The site on the DUF721 domain-containing protein from the Patescibacteria group poses a problem of covering a largely nonpolar helical surface, where leucines, isoleucines and phenylalanines mix with small alanines and a few charged arginines. The starting binder is a helical miniprotein of 94 residues.

Target: MSLEPIRRFLPRAIQTAGIAEQVTAARVLFEAKQSLVRLWGEEKAAYVEMVSFAEGTLKIASRAGAALQELKMQTVRFQNDVNRVLGGKVVKKILLVNK

Starting binder: SEKEELRELLRELREEYEKKVEELEKKQGKKFTPPEKAWFYYQAYLEDVEELFEKYENAKKNPEKYAQAGALLLKAVLDPEKGKKEIEKFIEEQ

Backbone model:
Amino acid sequence: MSLEPIRRFLPRAIQTAGIAEQVTAARVLFEAKQSLVRLWGEEKAAYVEMVSFAEGTLKIASRAGAALQELKMQTVRFQNDVNRVLGGKVVKKILLVNK
Amino acid sequence: SEKEELRELLRELREEYEKKVEELEKKQGKKFTPPEKAWFYYQAYLEDVEELFEKYENAKKNPEKYAQAGALLLKAVLDPEKGKKEIEKFIEEQ
């Protein structure tokens, strides 16, 4: 019988449930939004949506072309901040999409 | 029975997660997407619900089993139909 906290077993349980990639994606989307809020402030960051993350690609969408253009100009700065928080080069590519 | 205890624990855990997410949505004035909700559930699971598990003797005795049950709750947030089926199967196998 284990006397250790239930949290110790959670990473394996998530892998066994087959959702490790989805939990990682959820974390990336959340941290990417927080990173953009740090860069732009909450009001401007609200113009874009963090859509999905898979295979190193973070997909970001907006109806505001100006917001996408500004993010394109700041992609390296944004990507570096997200990866700093994630602790490694997790986001490898950013894909910007008009909605 | 252990099945009933597991069902009750999962119900309480889901209710705590939903309450926390609703409070955050209200505070920020927006609805979270399923991935964002799953991330908040994951954080709450790590920080806020360990005391809930202390209430159940089988959770203290078999923490890995109950960690698996909790992971299936996260799966149900991300994929409701598949996650629900797997939770039911997991409980019946106990």

Nothing here is assayed: all structures and binding effects are model predictions. Each mutant is made from the best design so far, called the template, and only improvements carry forward. Residues are the binder's unless marked as the target's.

## Mutant 1: L46R, E64L

L46, in helix 2, rests against target R7 and L10, and E64, in helix 5, against target F9. The pair is likely a wash. R46 only grazes its partners, while L64 adds target R12 and E50 gains hydrogen bonds to the target backbone, so losses and gains may cancel.

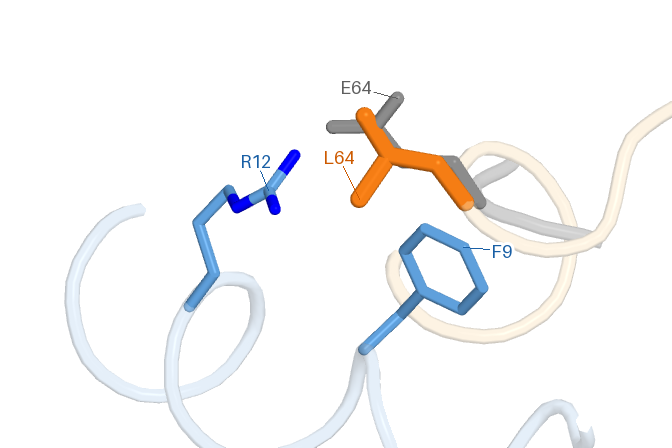
E64L beside target F9 and R12, with the old side chain gray, the new one orange and target residues blue. In every panel, a dashed line is a polar contact in that particular model; the text counts only contacts that most of the models share.

## Mutant 2: A38L

A38, in helix 2, has no lasting target contact. The mutant is predicted to outperform the template, and replaces it. L38 reaches target Q22, V23 and A26, and Y42 also picks up target V23. Leucine probably fills space that alanine leaves empty.

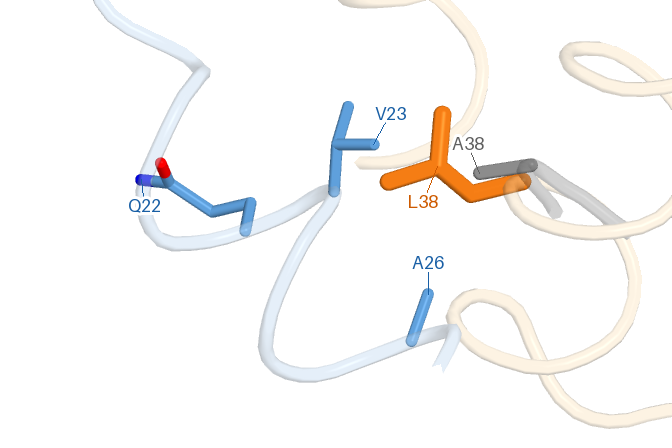
A38L with target Q22, V23 and A26.

## Mutant 3: Y45Q, L46S

Both helix 2 residues lie against target L10, and L46 has a backbone hydrogen bond to target R7. These mutations likely make a far looser binder. No reliable bound arrangement emerges, perhaps because polar side chains cover the target leucine poorly.

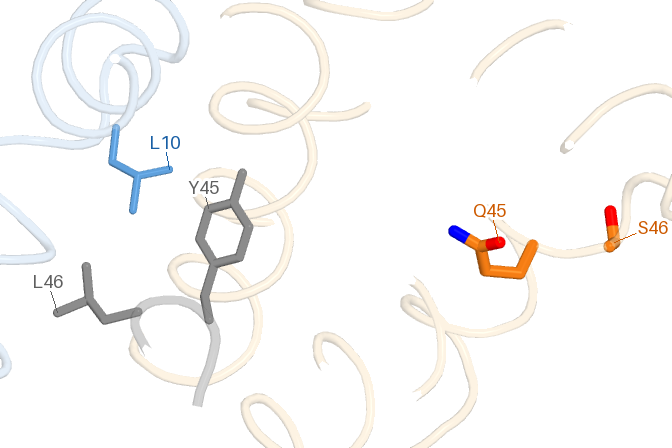
Y45Q and L46S near target L10, overlaid on the template's pose.

## Mutant 4: E64F, L74R

In helix 5, E64 touches target F9 and forms a salt bridge with target R12, while L74 brushes target I14 and I19. The mutant is expected to stick far worse than the template. The model cannot place it with confidence. A charge beside two isoleucines is a plausible cause, though E64F also removes the bridging carboxylate.

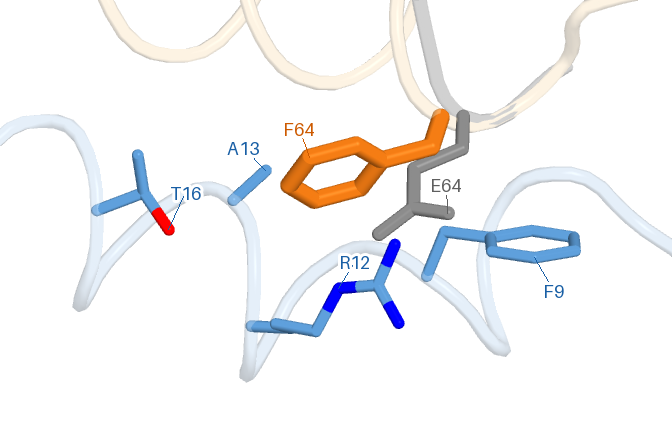
E64F with target F9, R12, A13 and T16.

## Mutant 5: P63V, L74A

P63, in helix 5, meets target F9, and L74 skims target I14 and I19. Against the template, this mutant ranks far lower for predicted binding. V63 adds target P5 and I6, while A74 loses contact. Proline's rigidity or leucine's bulk may matter more than the added contacts.

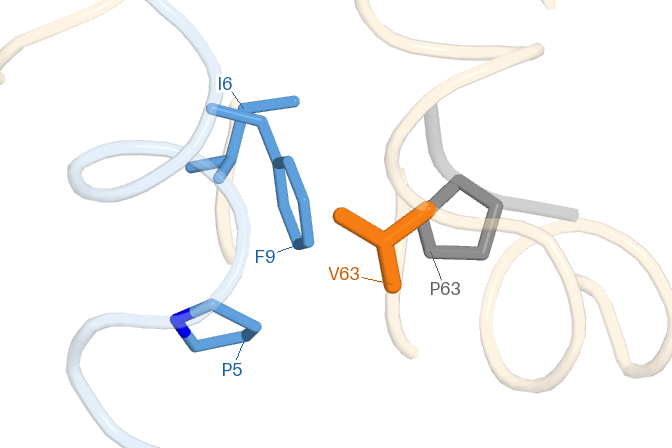
P63V with target P5, I6 and F9.

## Mutant 6: E50H

E50, in helix 3, lies along target P5, I6 and R7, hydrogen bonding to the backbone of the last two and pairing with the arginine's charge. With histidine, the modelled hold is neither tighter nor looser. H50 merely grazes target I6, suggesting that those polar bonds offer little net gain over bonds to water.

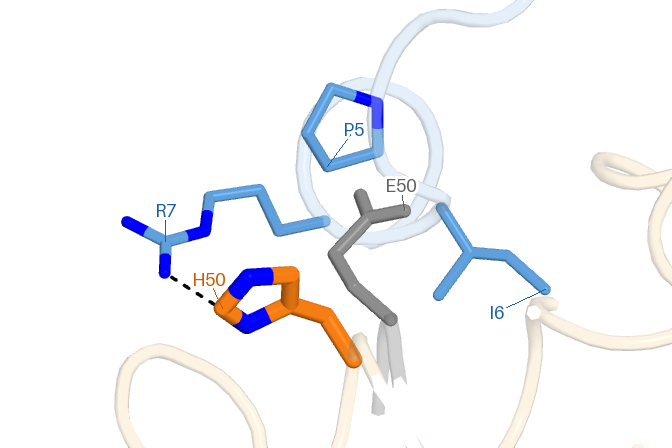
E50H with target P5, I6 and R7.

## Mutant 7: L52I, G70L

Neither L52, in helix 3, nor G70, in helix 5, steadily touches the target. The pair is likely an improvement, and joins the template. L70 reaches target L10, I52 makes no steady contact, and several contacts shift elsewhere. New nonpolar burial at position 70 is the simplest explanation, though neither mutation is tested alone.

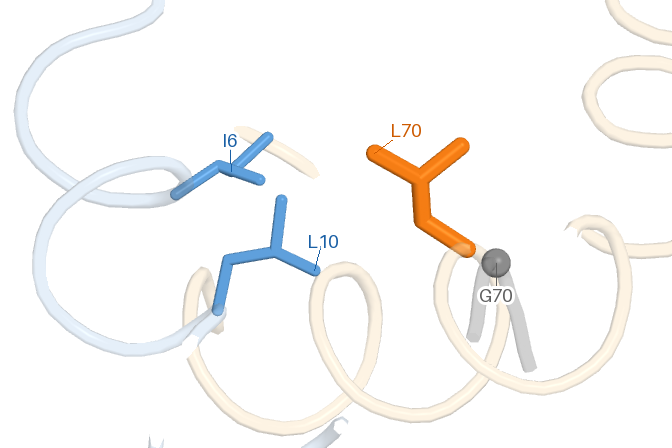
G70L with target I6 and L10.

## Mutant 8: W39F, P63R

W39, in helix 2, covers target A26, R27 and F30, and P63 covers target P5, I6 and F9. The mutant is predicted to underperform the template. F39 keeps the same partners, while R63 loses target P5. Either the smaller aromatic surface or a charge beside nonpolar residues could be responsible.

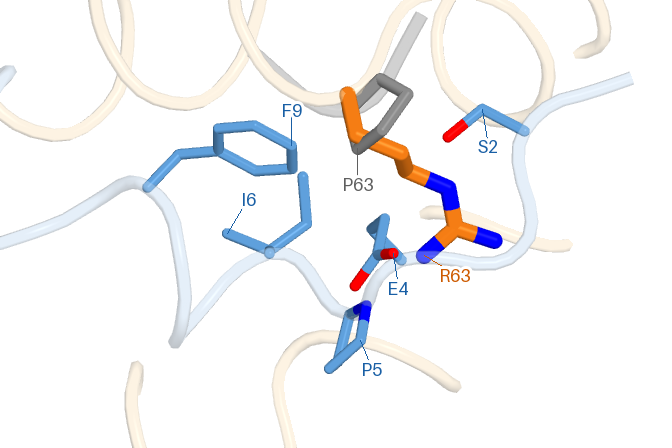
P63R with target S2, E4, P5, I6 and F9.

## Mutant 9: A71M

A71, in helix 5, sits against target A13 and I14. Methionine likely makes the binder far looser. M71 touches the same residues, but Y42 loses target L10, and E50 and F53 lose target L3. The longer side chain probably disturbs a close fit between helices.

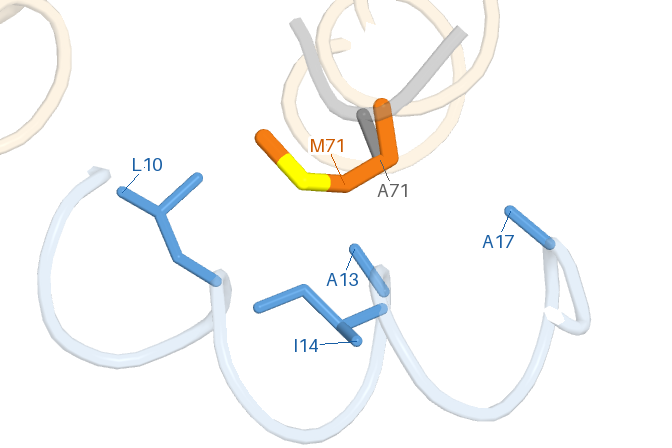
A71M with target L10, A13, I14 and A17.

## Mutant 10: E54D, L74S

E54, in helix 3, touches target M1 and hydrogen bonds to its backbone, while L74 now rests on target I14. This binder is expected to stick worse than the template. D54 keeps only the hydrogen bond, and S74 just brushes target I19. Lost nonpolar cover at position 74 would fit mutants 4 and 5 too.

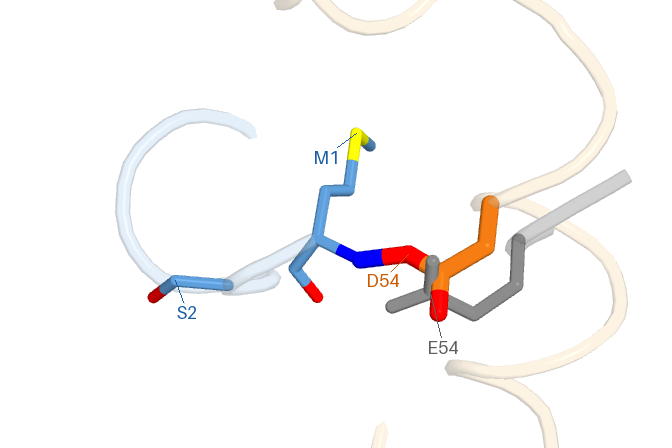
E54D with target M1 and S2.

## Mutant 11: A71R

The A71 methyl group nestles against target A13 and I14. Compared with the template, the arginine mutant ranks far lower for computed binding. No dependable complex results. As with methionine, there seems to be too little room, and burying a charge would add to the cost.

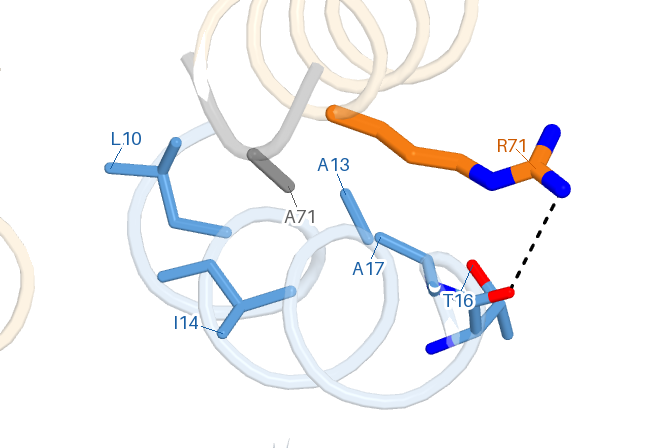
A71R with target L10, A13, I14, T16 and A17.

## Mutant 12: W39Q, E50Y

W39 spans target A26, R27 and F30, and E50 now touches target L3. The predicted effect is a far looser hold. Both replacements keep those partners, although P35 loses target L29. The contacts explain little, but a small polar amide may substitute poorly for tryptophan's broad ring.

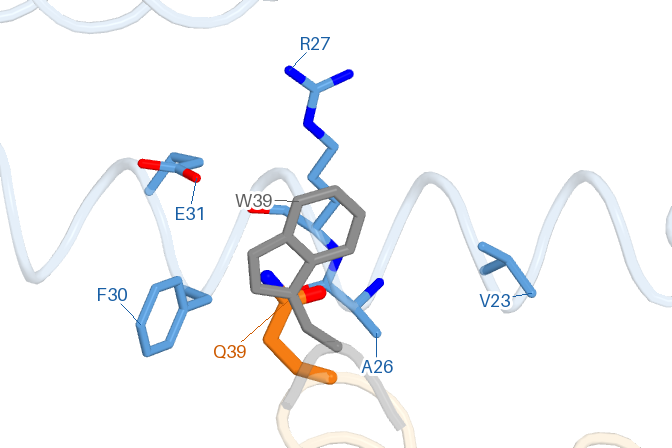
W39Q with target V23, A26, R27, F30 and E31.

## Mutant 13: W39Q, K60F

W39, on target A26, R27 and F30, now changes alongside K60, which touches target M1 from helix 4. The combination is likely a setback. Q39 loses target A26, while F60 contacts target M1 and S2. Every mutant lacking W39 scores poorly, which suggests the tryptophan matters without isolating its effect.

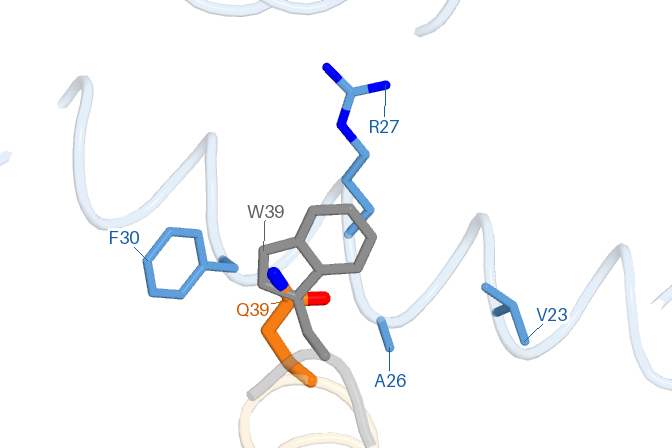
W39Q with target V23, A26, R27 and F30.

## Mutant 14: L38I, L72F

L38 contacts target Q22, V23 and A26, while L72, in helix 5, skims target A17. In the model, the mutant underperforms the template. I38 retains only target V23, and F72 remains marginal. Branching nearer the backbone may deny isoleucine the reach of leucine.

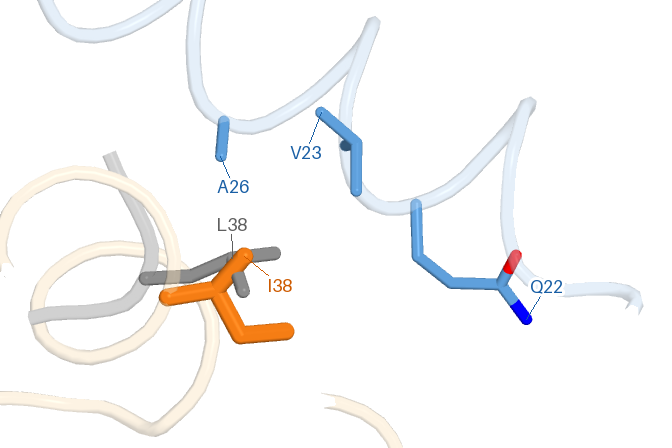
L38I with target Q22, V23 and A26.

## Mutant 15: L38Q, A67F

L38 lies across target Q22, V23 and A26, and A67, in helix 5, abuts target F9. Together the mutations likely loosen binding greatly. Q38 hardly meets its partners. F67 adds target I6 and L10, but F53 loses target L3 and I6, and P63 loses target P5. Crowding by the ring, polarity at position 38, or both may be responsible.

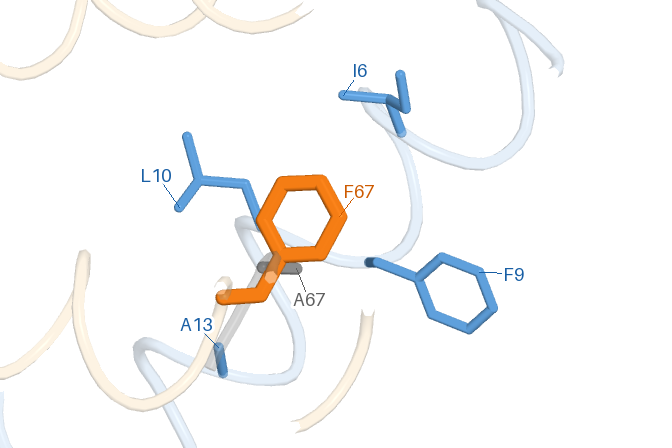
A67F with target I6, F9, L10 and A13.

## Mutant 16: E16K, K60V

E16, in helix 1, has no stable target contact, and K60 touches target M1. The binder bearing both mutations is predicted to stick better, and becomes the template. Neither new residue holds a target contact. V49 and E50 gain target I6, while F53 loses target L3. The benefit may be indirect, as the contacts do not clearly explain it.

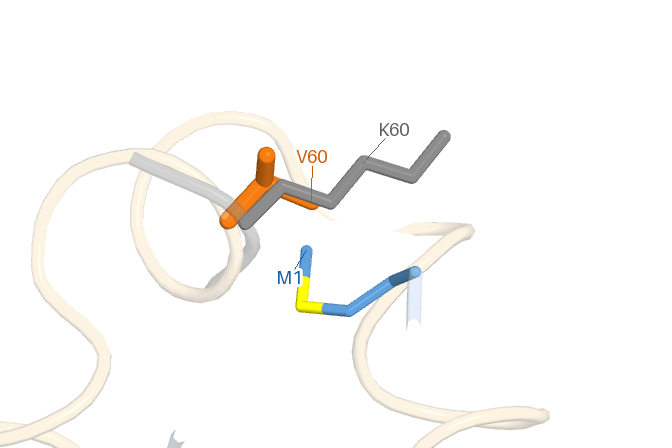
K60V with target M1.

## Mutant 17: L38T, E64K

L38 covers target Q22, V23 and A26, and E64 leans on target F9. This mutant ranks below the template for predicted binding. K64 keeps its partner, but T38 only grazes target V23, which Y42 also loses. Threonine is probably too short and polar to stand in for leucine.

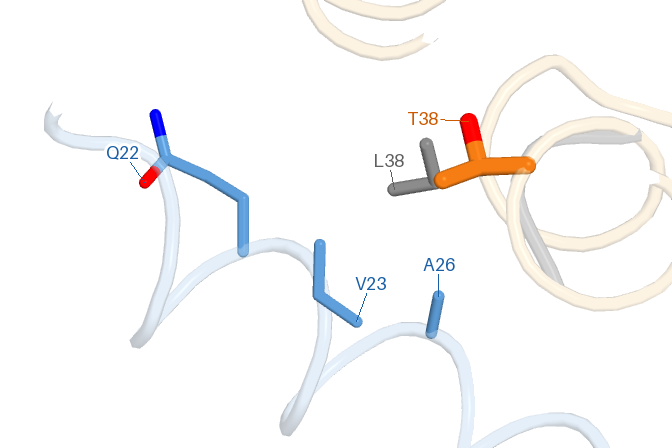
L38T with target Q22, V23 and A26.

## Mutant 18: E57P, A76K

E57, in helix 4, and A76, in helix 5, lack steady target contacts. The computed hold is about unchanged. Neither replacement engages the target, which probably explains the tolerance, although E50 loses target I6.

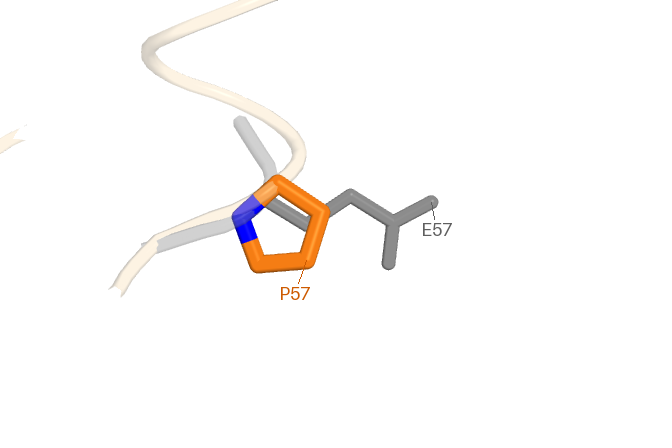
E57P, with no target residue near enough to draw.

## Mutant 19: E8K, Q28E

E8 and Q28 lie in helix 1, outside the interface. The pair is likely a wash, so the template stands. K8 and E28 also stay off the target, where their charges presumably matter little.

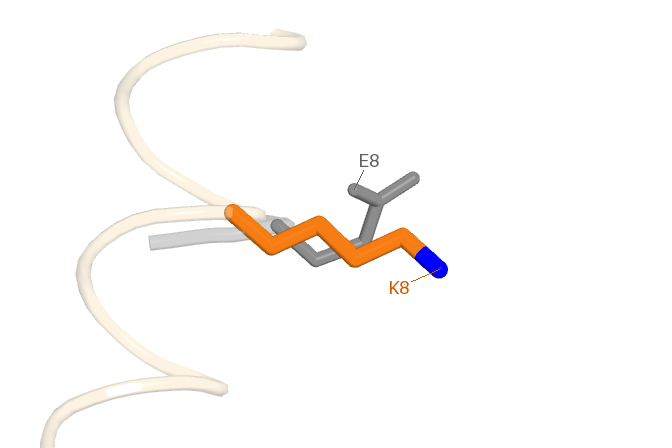
E8K, with no target residue close enough to show.

## What the target wants

The best design is mutant 16, which carries E16K, A38L, L52I, K60V and G70L. It is predicted to bind far better than the starting binder, with a confidently modelled interface.

Final binder: SEKEELRELLRELREKYEKKVEELEKKQGKKFTPPEKLWFYYQAYLEDVEEIFEKYENAVKNPEKYAQALALLLKAVLDPEKGKKEIEKFIEEQ

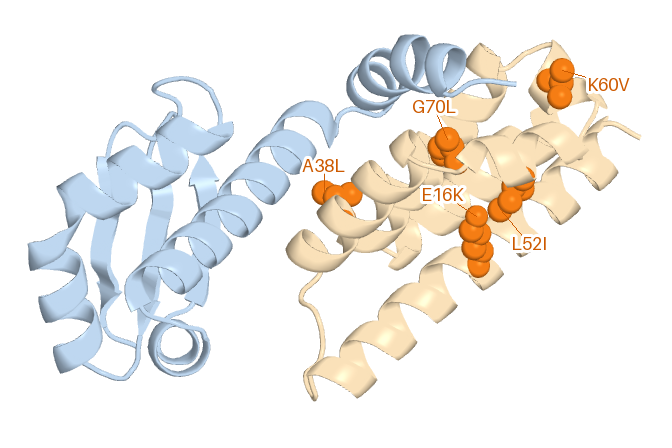
The final complex, with the target pale blue, the binder pale orange and side chains changed from the start as orange spheres.

The predictions favor closely fitted nonpolar side chains on helices 2, 3 and 5. In helix 2, that means leucine at 38 against target Q22, V23 and A26, and tryptophan at 39 across target A26, R27 and F30. Y42, Y45 and L46 join L70 of helix 5 around target L10, while V49 and F53 of helix 3 cover target I6. Along helix 5, the favored design keeps proline at 63 and alanine at 67 beside target F9, leucine at 74, and K75 hydrogen bonded to the backbone of target A17.

The clearest preferences, each seen with single mutations, are for leucine over alanine at 38 and for alanine over long side chains at 71. Paired mutations also argue, less directly, against bulk at 67 and against smaller or polar residues at 38, 39, 74, or 45 and 46 together. The salt bridge from position 50 to target R7 appears dispensable, so the predictions favor preserving the nonpolar fit first.